# Design review: a 70-residue minibinder against phosphatase NudJ

The target is phosphatase NudJ from Bacteria.

Target sequence: MVWHAHVTVATVVEKGGKFLMVQESSAGKTVINQPAGHLEENETLIAAAERETLEETQWEVKVTHLLGTSLYKAPQNGITYFRVSYIAEPFAFREQSPLDSDIECALWLSKEDLLTKEELLRSPMVMRDIERYLAGDRFPLDVHRDFTTK

Starting binder sequence: NPLFYRRLRRLGRRAERVGDARFFEETYRRVRQIAREYERSGKSERAYRRLAREMDRILREIEEEERANQ

Modelled complex:
């Protein structure tokens, strides 16, 4: 099999000093992550980020800025992820939006809360993104251009 | 049908969490192929029913792999 990276998206969504996170079960263990998932075929990066956030948290969000990108090789499975992290604003909670069965709940957690739960975080990139956001990192969305549509 | 593609994404994510790169890559490829077959069918109900059964098979394989890795 030819090596390739997996393209994923994530959102940093802040409200009142707290960040929107996803708590889920994985093989009987609790894991906490940002709203995140794979880019799908025929989908823009921004649409993927907004879609994953709604699906995992029931929050509709609007992406406003690019936070940054990263490469991360996950020791658990040996897969390299190219992660595109966005800043997004929540604007509506959709109580009727279905949640996947492996999602326990969405949470609003402060940085201090996240530090106490550091061992539960899916990867170091979660805290890294929060730190970048708090440092004021943000880029215009048009740094990335989508030429996949005609 | 947006629930069809959402179900496929869930299968992929669950396979990813097994923690076996080969199993994940093989399952991910199957999931993407199912999505493409559904598109090629014009999203027909007959294709939906056939492909939903394939998704059920994938789910059972994931469950078996999860047990083997506990």
């Amino acid at each position: 099999m030819v090596w390739h990276a997996h393209v994923t998206v994530a959102t940093v969504v802040e409200k009142g000093g707290k960040f929107l996170m996803v708590q889920e079960s994985s093989a009987g263990k609790t894991v906490i992550n940002q709203p995140a998932g794979h880019l799908e075929e025929n989908e823009t990066l921004i649409a993927a980020a907004e879609r994953e956030t709604l699906e995992e948290t029931q929050w509709e969000v609007k992406v406003t800025h690019l936070l940054g990108t990263s490469l991360y090789k996950a020791p658990q499975n040996g897969i390299t992820y190219f992660r595109v992290s966005y800043i997004a604003e929540p604007f509506a909670f959709r109580e009727q939006s279905p949640l996947d069965s492996d999602i326990e709940c969405a949470l609003w957690l402060s940085k201090e809360d996240l530090l106490t739960k550091e061992e539960l975080l899916r990867s170091p990139m979660v805290m890294r993104d929060i730190e970048r956001y708090l440092a004021g990192d943000r880029f215009p969305l048009d740094v990335h251009r989508d030429f996949t549509t005609k | 049908n947006p629930l069809f593609y959402r179900r496929l994404r869930r299968l992929g994510r669950r396979a990813e969490r097994v923690g076996d790169a080969r199993f994940f890559e093989e399952t991910y490829r199957r999931v993407r192929q199912i999505a493409r077959e559904y598109e090629r069918s014009g999203k027909s109900e007959r294709a939906y029913r056939r492909l939903a059964r394939e998704m059920d098979r994938i789910l059972r394989e994931i469950e078996e792999e999860e047990r083997a890795n506990q």

Nobody has measured binding here; every structure and every effect described below is the output of a structure prediction model.

## Step 1: R6D and Y28F

Consider R6D with Y28F, a pair predicted to worsen binding. In the starting design, R6 on helix 1 hydrogen-bonds through its side chain to the backbone of target E55 and P98 and forms a salt bridge with target D100. Y28 on helix 2 lies against target H6 and H38. With both substitutions the model no longer places the binder reliably, so the new contacts can't be read. Aspartate at position 6 would put a negative charge near D100, a plausible cause. The starting design remains the incumbent.

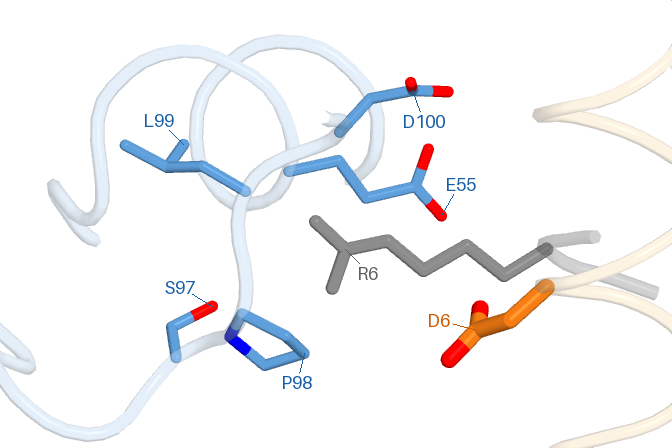
R6D, with the old side chain in gray, the new one in orange and target residues E55, S97, P98, L99 and D100 in blue. Here and below, any dashes link polar atoms that lie close in one sampled model; the text goes by what most predictions agree on, which may be fewer bonds.

## Step 2: E16I and A21P

It is through E16I and A21P that the binder is modified next, and its predicted affinity for the target falls steeply. E16, on helix 1, hydrogen-bonds to target Y81 and rests against it. A21, at helix 2, makes only slight contact with target N77 and I79. The placement becomes unreliable again. Isoleucine's side chain cannot hydrogen-bond to Y81, which may contribute, but the pair was not separated. Neither substitution is kept.

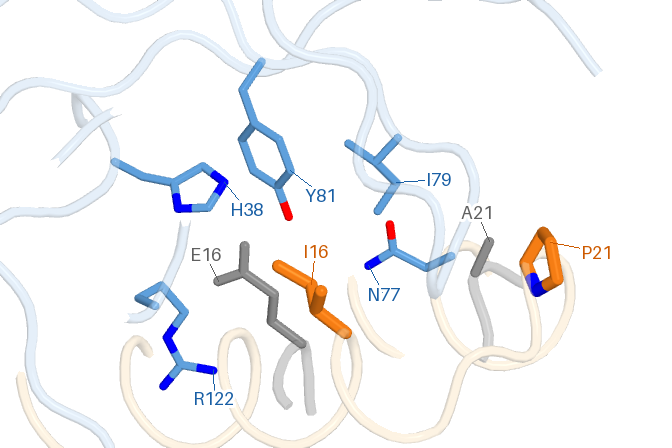
E16I and A21P, shown with target residues H38, N77, I79, Y81 and R122.

## Step 3: R6L, R13Q, E16N and R36S

Swapping in R6L, R13Q, E16N and R36S is predicted to leave the binder a much weaker binder of the target. R6 and E16 hold the contacts already described. R13 on helix 1 forms salt bridges with target E52, E56 and D100, while R36 on helix 2 only grazes target E41. No dependable placement emerges. Three positive charges facing an acidic surface are lost together, a likely handicap, though the share of each is unknown. The incumbent stands.

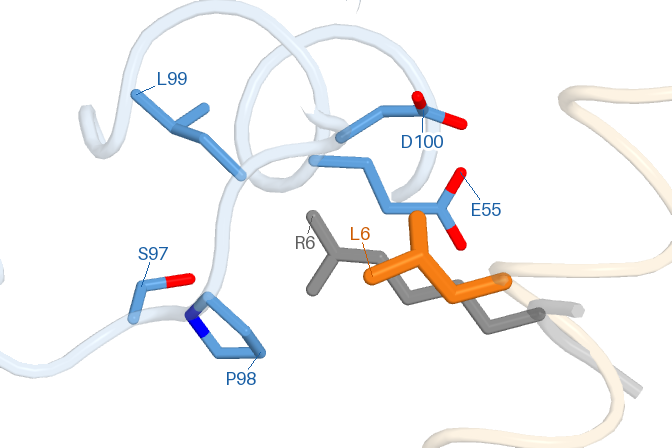
R6L, shown with target residues E55, S97, P98, L99 and D100.

## Step 4: D20N and A21G

Predicted binding to the target after D20N and A21G: improved, tentatively. D20, in the loop before helix 2, has no steady target contact; N20 lightly touches target N77. G21 keeps the slight contacts of A21 with N77 and I79. Elsewhere, binder R17 now rests on target S26, and binder E25 on target I79. Removing a negative charge and a small side chain may let the binder settle closer, but the contacts don't prove it. Both substitutions are carried forward.

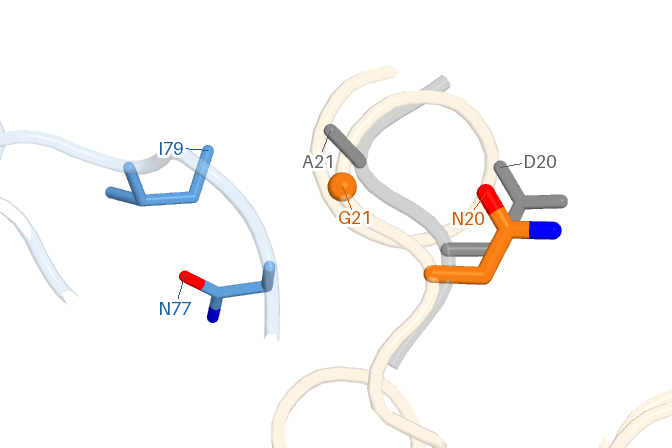
D20N and A21G, shown with target residues N77 and I79.

## Step 5: E25D and R36E

Grafting E25D and R36E onto the incumbent is predicted to loosen its grip on the target. On helix 2, E25 hydrogen-bonds to target H4 and H6 and lies against H6 and I79; D25 keeps only the hydrogen bond to H6. R36 grazes target E41, and E36 sets a like charge near it. A shorter acid and a repulsive pair both fit the decline, without showing which matters more. The incumbent is unchanged.

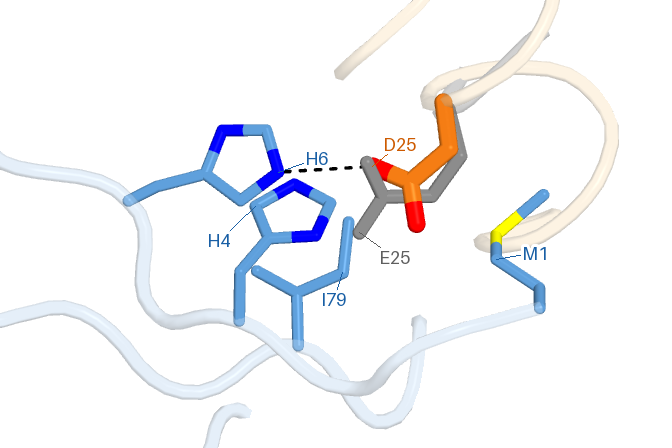
E25D, shown with target residues M1, H4, H6 and I79.

## Step 6: N1R, E26R and T27I

Consider N1R, E26R and T27I, which together are predicted to leave binding about the same. N1 sits in the opening loop, E26 and T27 on helix 2. None has a steady target contact before or after, so a flat result is unsurprising. The three are not carried forward.

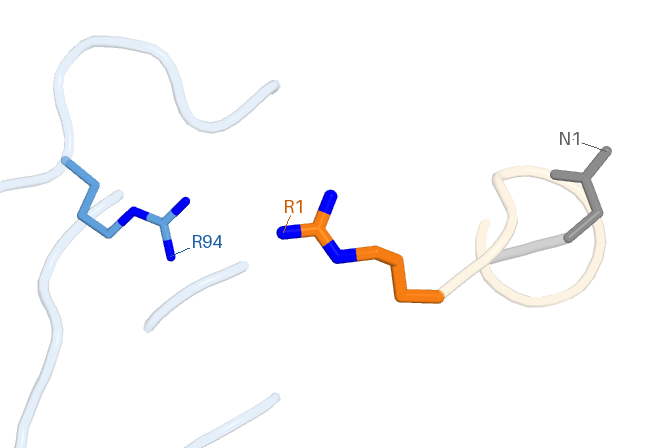
N1R near target residue R94, with the old binder laid onto the new pose.

## Step 7: Y28F and E39R

It is through Y28F and E39R that the binder is modified, and its predicted affinity for the target rises. F28 keeps the contacts of Y28 with target H6 and H38. E39, farther along helix 2, touches nothing steadily, whereas R39 forms a salt bridge with target E41. Binder R17 also moves out of contact with target R122, a like charge. The new opposite-charge pair is a reasonable explanation, though Y28F may contribute. Both substitutions join the incumbent.

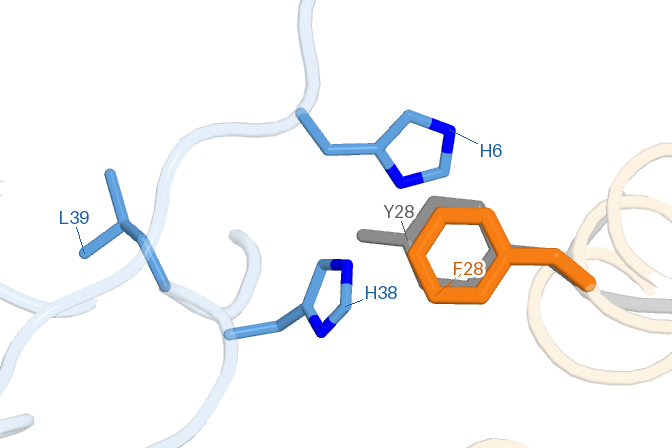
Y28F, shown with target residues H6, H38 and L39.

## Step 8: R22F and F28K

Swapping in R22F and F28K is predicted to leave the binder a weaker binder of the target. Position 22, early in helix 2, has no steady target contact with either residue. F28 lies against target H6 and H38; K28 gives that up for a salt bridge with target E40. The new charge pair apparently doesn't repay the lost aromatic contact, although R22F could also play a part. The incumbent keeps R22 and F28.

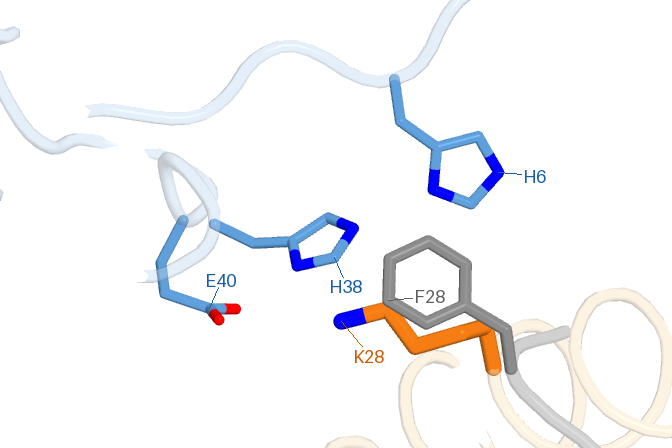
F28K, shown with target residues H6, H38 and E40.

## Step 9: P2E, L8A, R13K and T27I

Predicted binding to the target after P2E, L8A, R13K and T27I: improved, tentatively. Positions 2 and 8 on helix 1 and 27 on helix 2 have no steady target contact before or after. In the incumbent, R13 forms a salt bridge with target E56; K13 pairs with both E52 and E56, and its side chain hydrogen-bonds to the backbone of A36. Keeping the positive charge suits this acidic patch, but the gain belongs to the set. All four are carried forward.

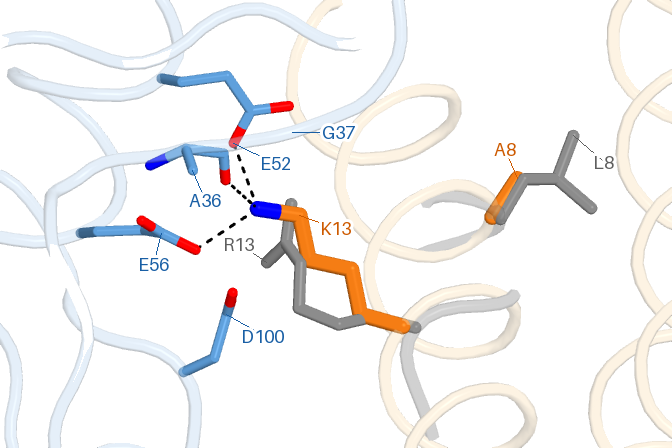
L8A and R13K, shown with target residues A36, G37, E52, E56 and D100.

## Step 10: E25L, R29Q, R36K and E66S

Grafting E25L, R29Q, R36K and E66S onto the incumbent is predicted to loosen its grip on the target severely. L25 still touches target H6 but loses the hydrogen bonds to H4 and H6 and the contact with I79. R29 gives up a slight touch on target M1, and K36 lacks R36's salt bridge with target E41. S66, on helix 3, merely brushes target A27. Leucine cannot replace glutamate's polar contacts, one likely reason among several. None is kept.

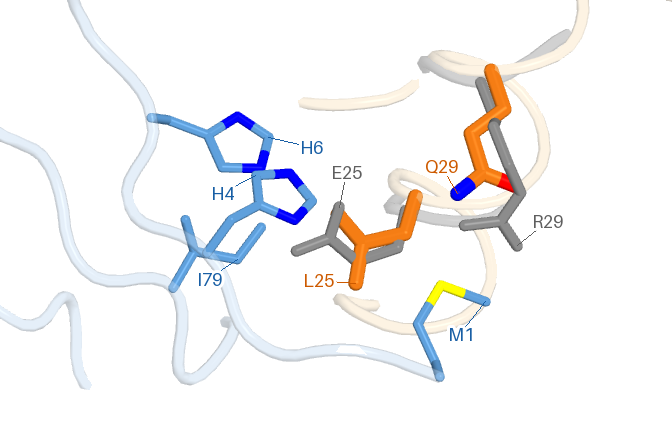
E25L and R29Q, shown with target residues M1, H4, H6 and I79.

## Step 11: R9Q, R14F, E16A and F28K

Consider R9Q, R14F, E16A and F28K, a set predicted to worsen binding greatly. On helix 1, R9 forms a salt bridge with target E55 and rests on E40 and R51, despite the like charge of R51. R14 lightly touches target D102; E16 and F28 hold their familiar contacts with Y81 and with H6 and H38. The model finds no trustworthy placement. Losing charge at 9 and 16 and aromaticity at 28 may all hurt. The incumbent stays.

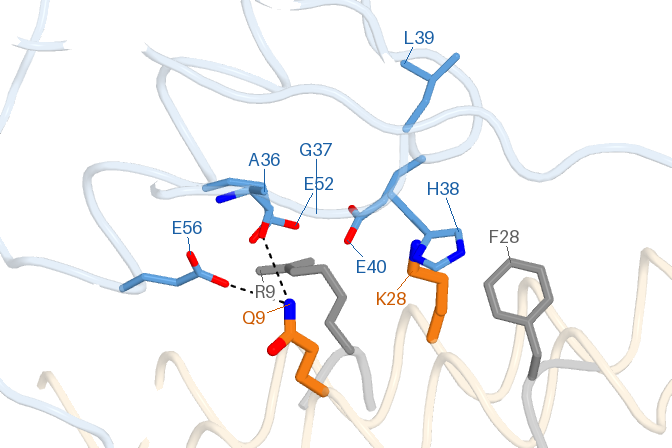
R9Q and F28K, shown with target residues A36, G37, H38, L39, E40, E52 and E56.

## Step 12: F24W and Q70Y

It is through F24W and Q70Y that the binder is modified, and its predicted affinity for the target drops heavily. F24 on helix 2 lies against target H6 and I79; Q70, at the chain's end, only brushes target A27. The resulting placement is too uncertain to interpret. Tryptophan is aromatic but larger, so a tight fit at 24 is one possible explanation. Neither substitution is kept.

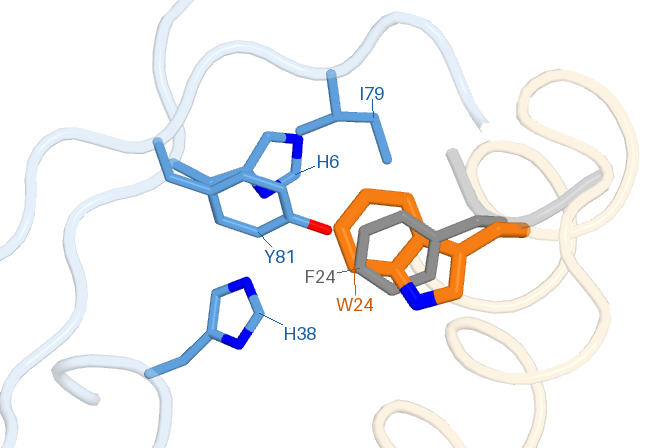
F24W, shown with target residues H6, H38, I79 and Y81.

## Step 13: R9D and E16T

Swapping in R9D and E16T is predicted to leave the binder a far weaker binder of the target. R9's salt bridge with target E55 and E16's hydrogen bond to target Y81 are both at stake, and the binder's position is again unresolved. Aspartate at 9 would bring a negative charge towards E40 and E55, probably unfavorable. The incumbent retains R9 and E16.

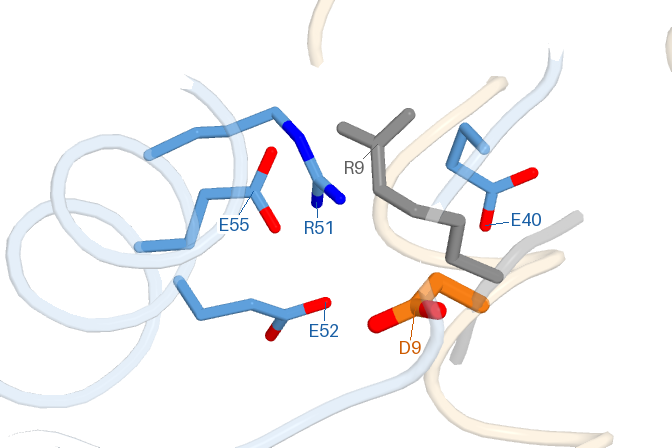
R9D, shown with target residues E40, R51, E52 and E55.

## Step 14: K13E and F24W

Predicted binding to the target after K13E and F24W: strongly reduced, tentatively. K13 pairs with target E52 and E56 and hydrogen-bonds to the backbone of A36; F24 rests on H6 and I79. No reliable arrangement replaces these contacts. Glutamate at 13 would face two target glutamates, so repulsion is a sensible suspect, with F24W a possible accomplice. Both are dropped.

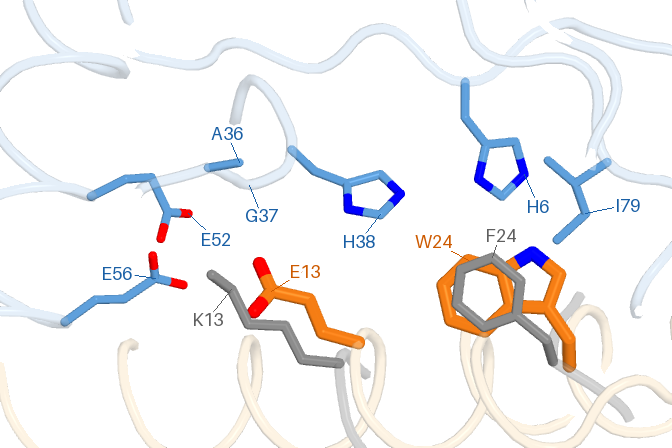
K13E and F24W, shown with target residues H6, A36, G37, H38, E52, E56 and I79.

## Step 15: R22E, V31T and A35M

Grafting R22E, V31T and A35M onto the incumbent is predicted to improve its grip on the target. All three sit on helix 2. Positions 22 and 31 have no steady target contact before or after, while M35 gains a light touch on target E40. Binder R32 meanwhile loses a side-chain hydrogen bond to the backbone of target L39 and its packing against E40. The contacts don't explain the gain. All three substitutions are carried forward.

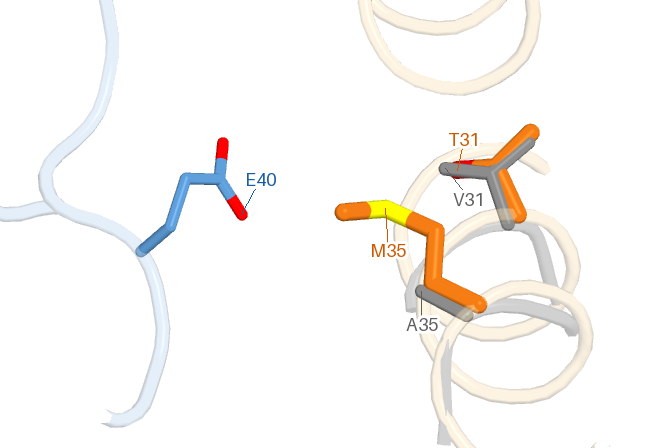
V31T and A35M, shown with target residue E40.

## Step 16: L3V, G19L and E66T

Consider L3V, G19L and E66T, which together are predicted to worsen binding greatly. L3 on helix 1 lightly touches target P98, G19 in the loop grazes target Q76 and N77, and E66 on helix 3 has no steady contact. The placement is lost. Leucine is much bulkier than glycine, so crowding at 19 is possible but not isolated. The incumbent is unchanged.

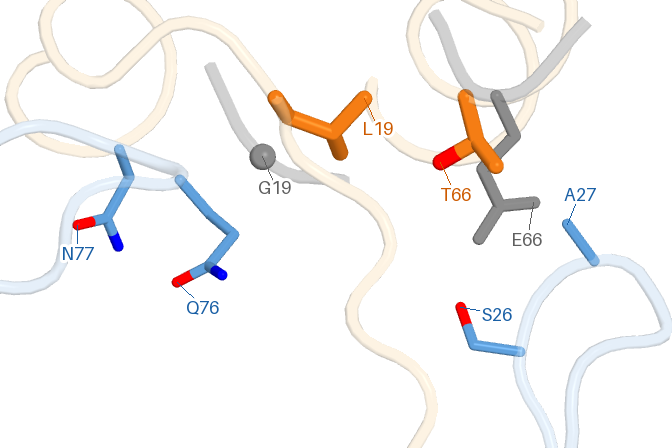
G19L and E66T, with the variant laid onto the earlier design's pose and target residues S26, A27, Q76 and N77 shown.

## The design that stands

The overall best is the incumbent from the R22E, V31T and A35M step, predicted to bind far better than the starting design.

Final binder sequence: NELFYRRARRLGKRAERVGNGEFFEEIFRRTRQIMREYRRSGKSERAYRRLAREMDRILREIEEEERANQ

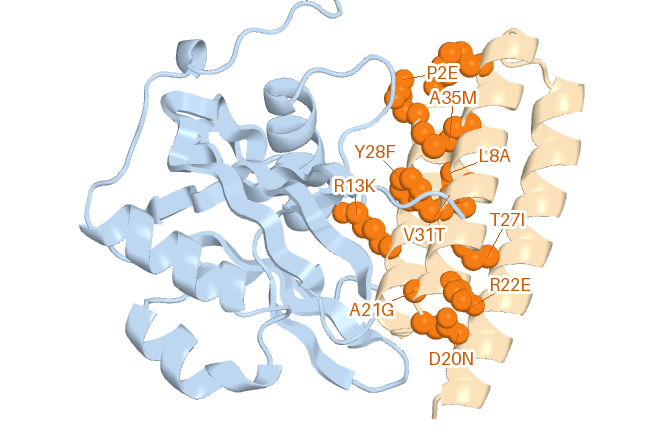
The whole final complex, with the target pale blue, the binder pale orange and the side chains that differ from the start as orange spheres.

## What this target wants from a binder

The predictions favor a positively charged helix 1 against the target's acidic surface. Arginine at 6, 9, 10 and 17 and lysine at 13 meet target residues including E24, E52, E55, E56, D100 and D102. Neutral or acidic replacements at 6, 9 and 13 appear only in sets that do worse. E16 is the exception on this helix: it contacts Y81, and isoleucine, asparagine, alanine and threonine all accompany large predicted losses, never alone.

On helix 2, the predictions favor phenylalanine at 24 and 28, beside H6, I79 and H38. Tryptophan at 24 and lysine at 28 are best avoided, though both were tried only in company. Glutamate at 25 suits H4 and H6 better than aspartate or leucine seem to. Arginine at 32, 36 and 39 suits E40 and E41; acid at 36 looks unwise.

Near N77, asparagine at 20 and glycine at 21 belong to a favorable pair, while bulk at 19 or proline at 21 is a risk. Positions without steady contacts, such as 2, 8, 22, 27 and 31, tolerate change in the sets tried, but their separate effects remain unknown.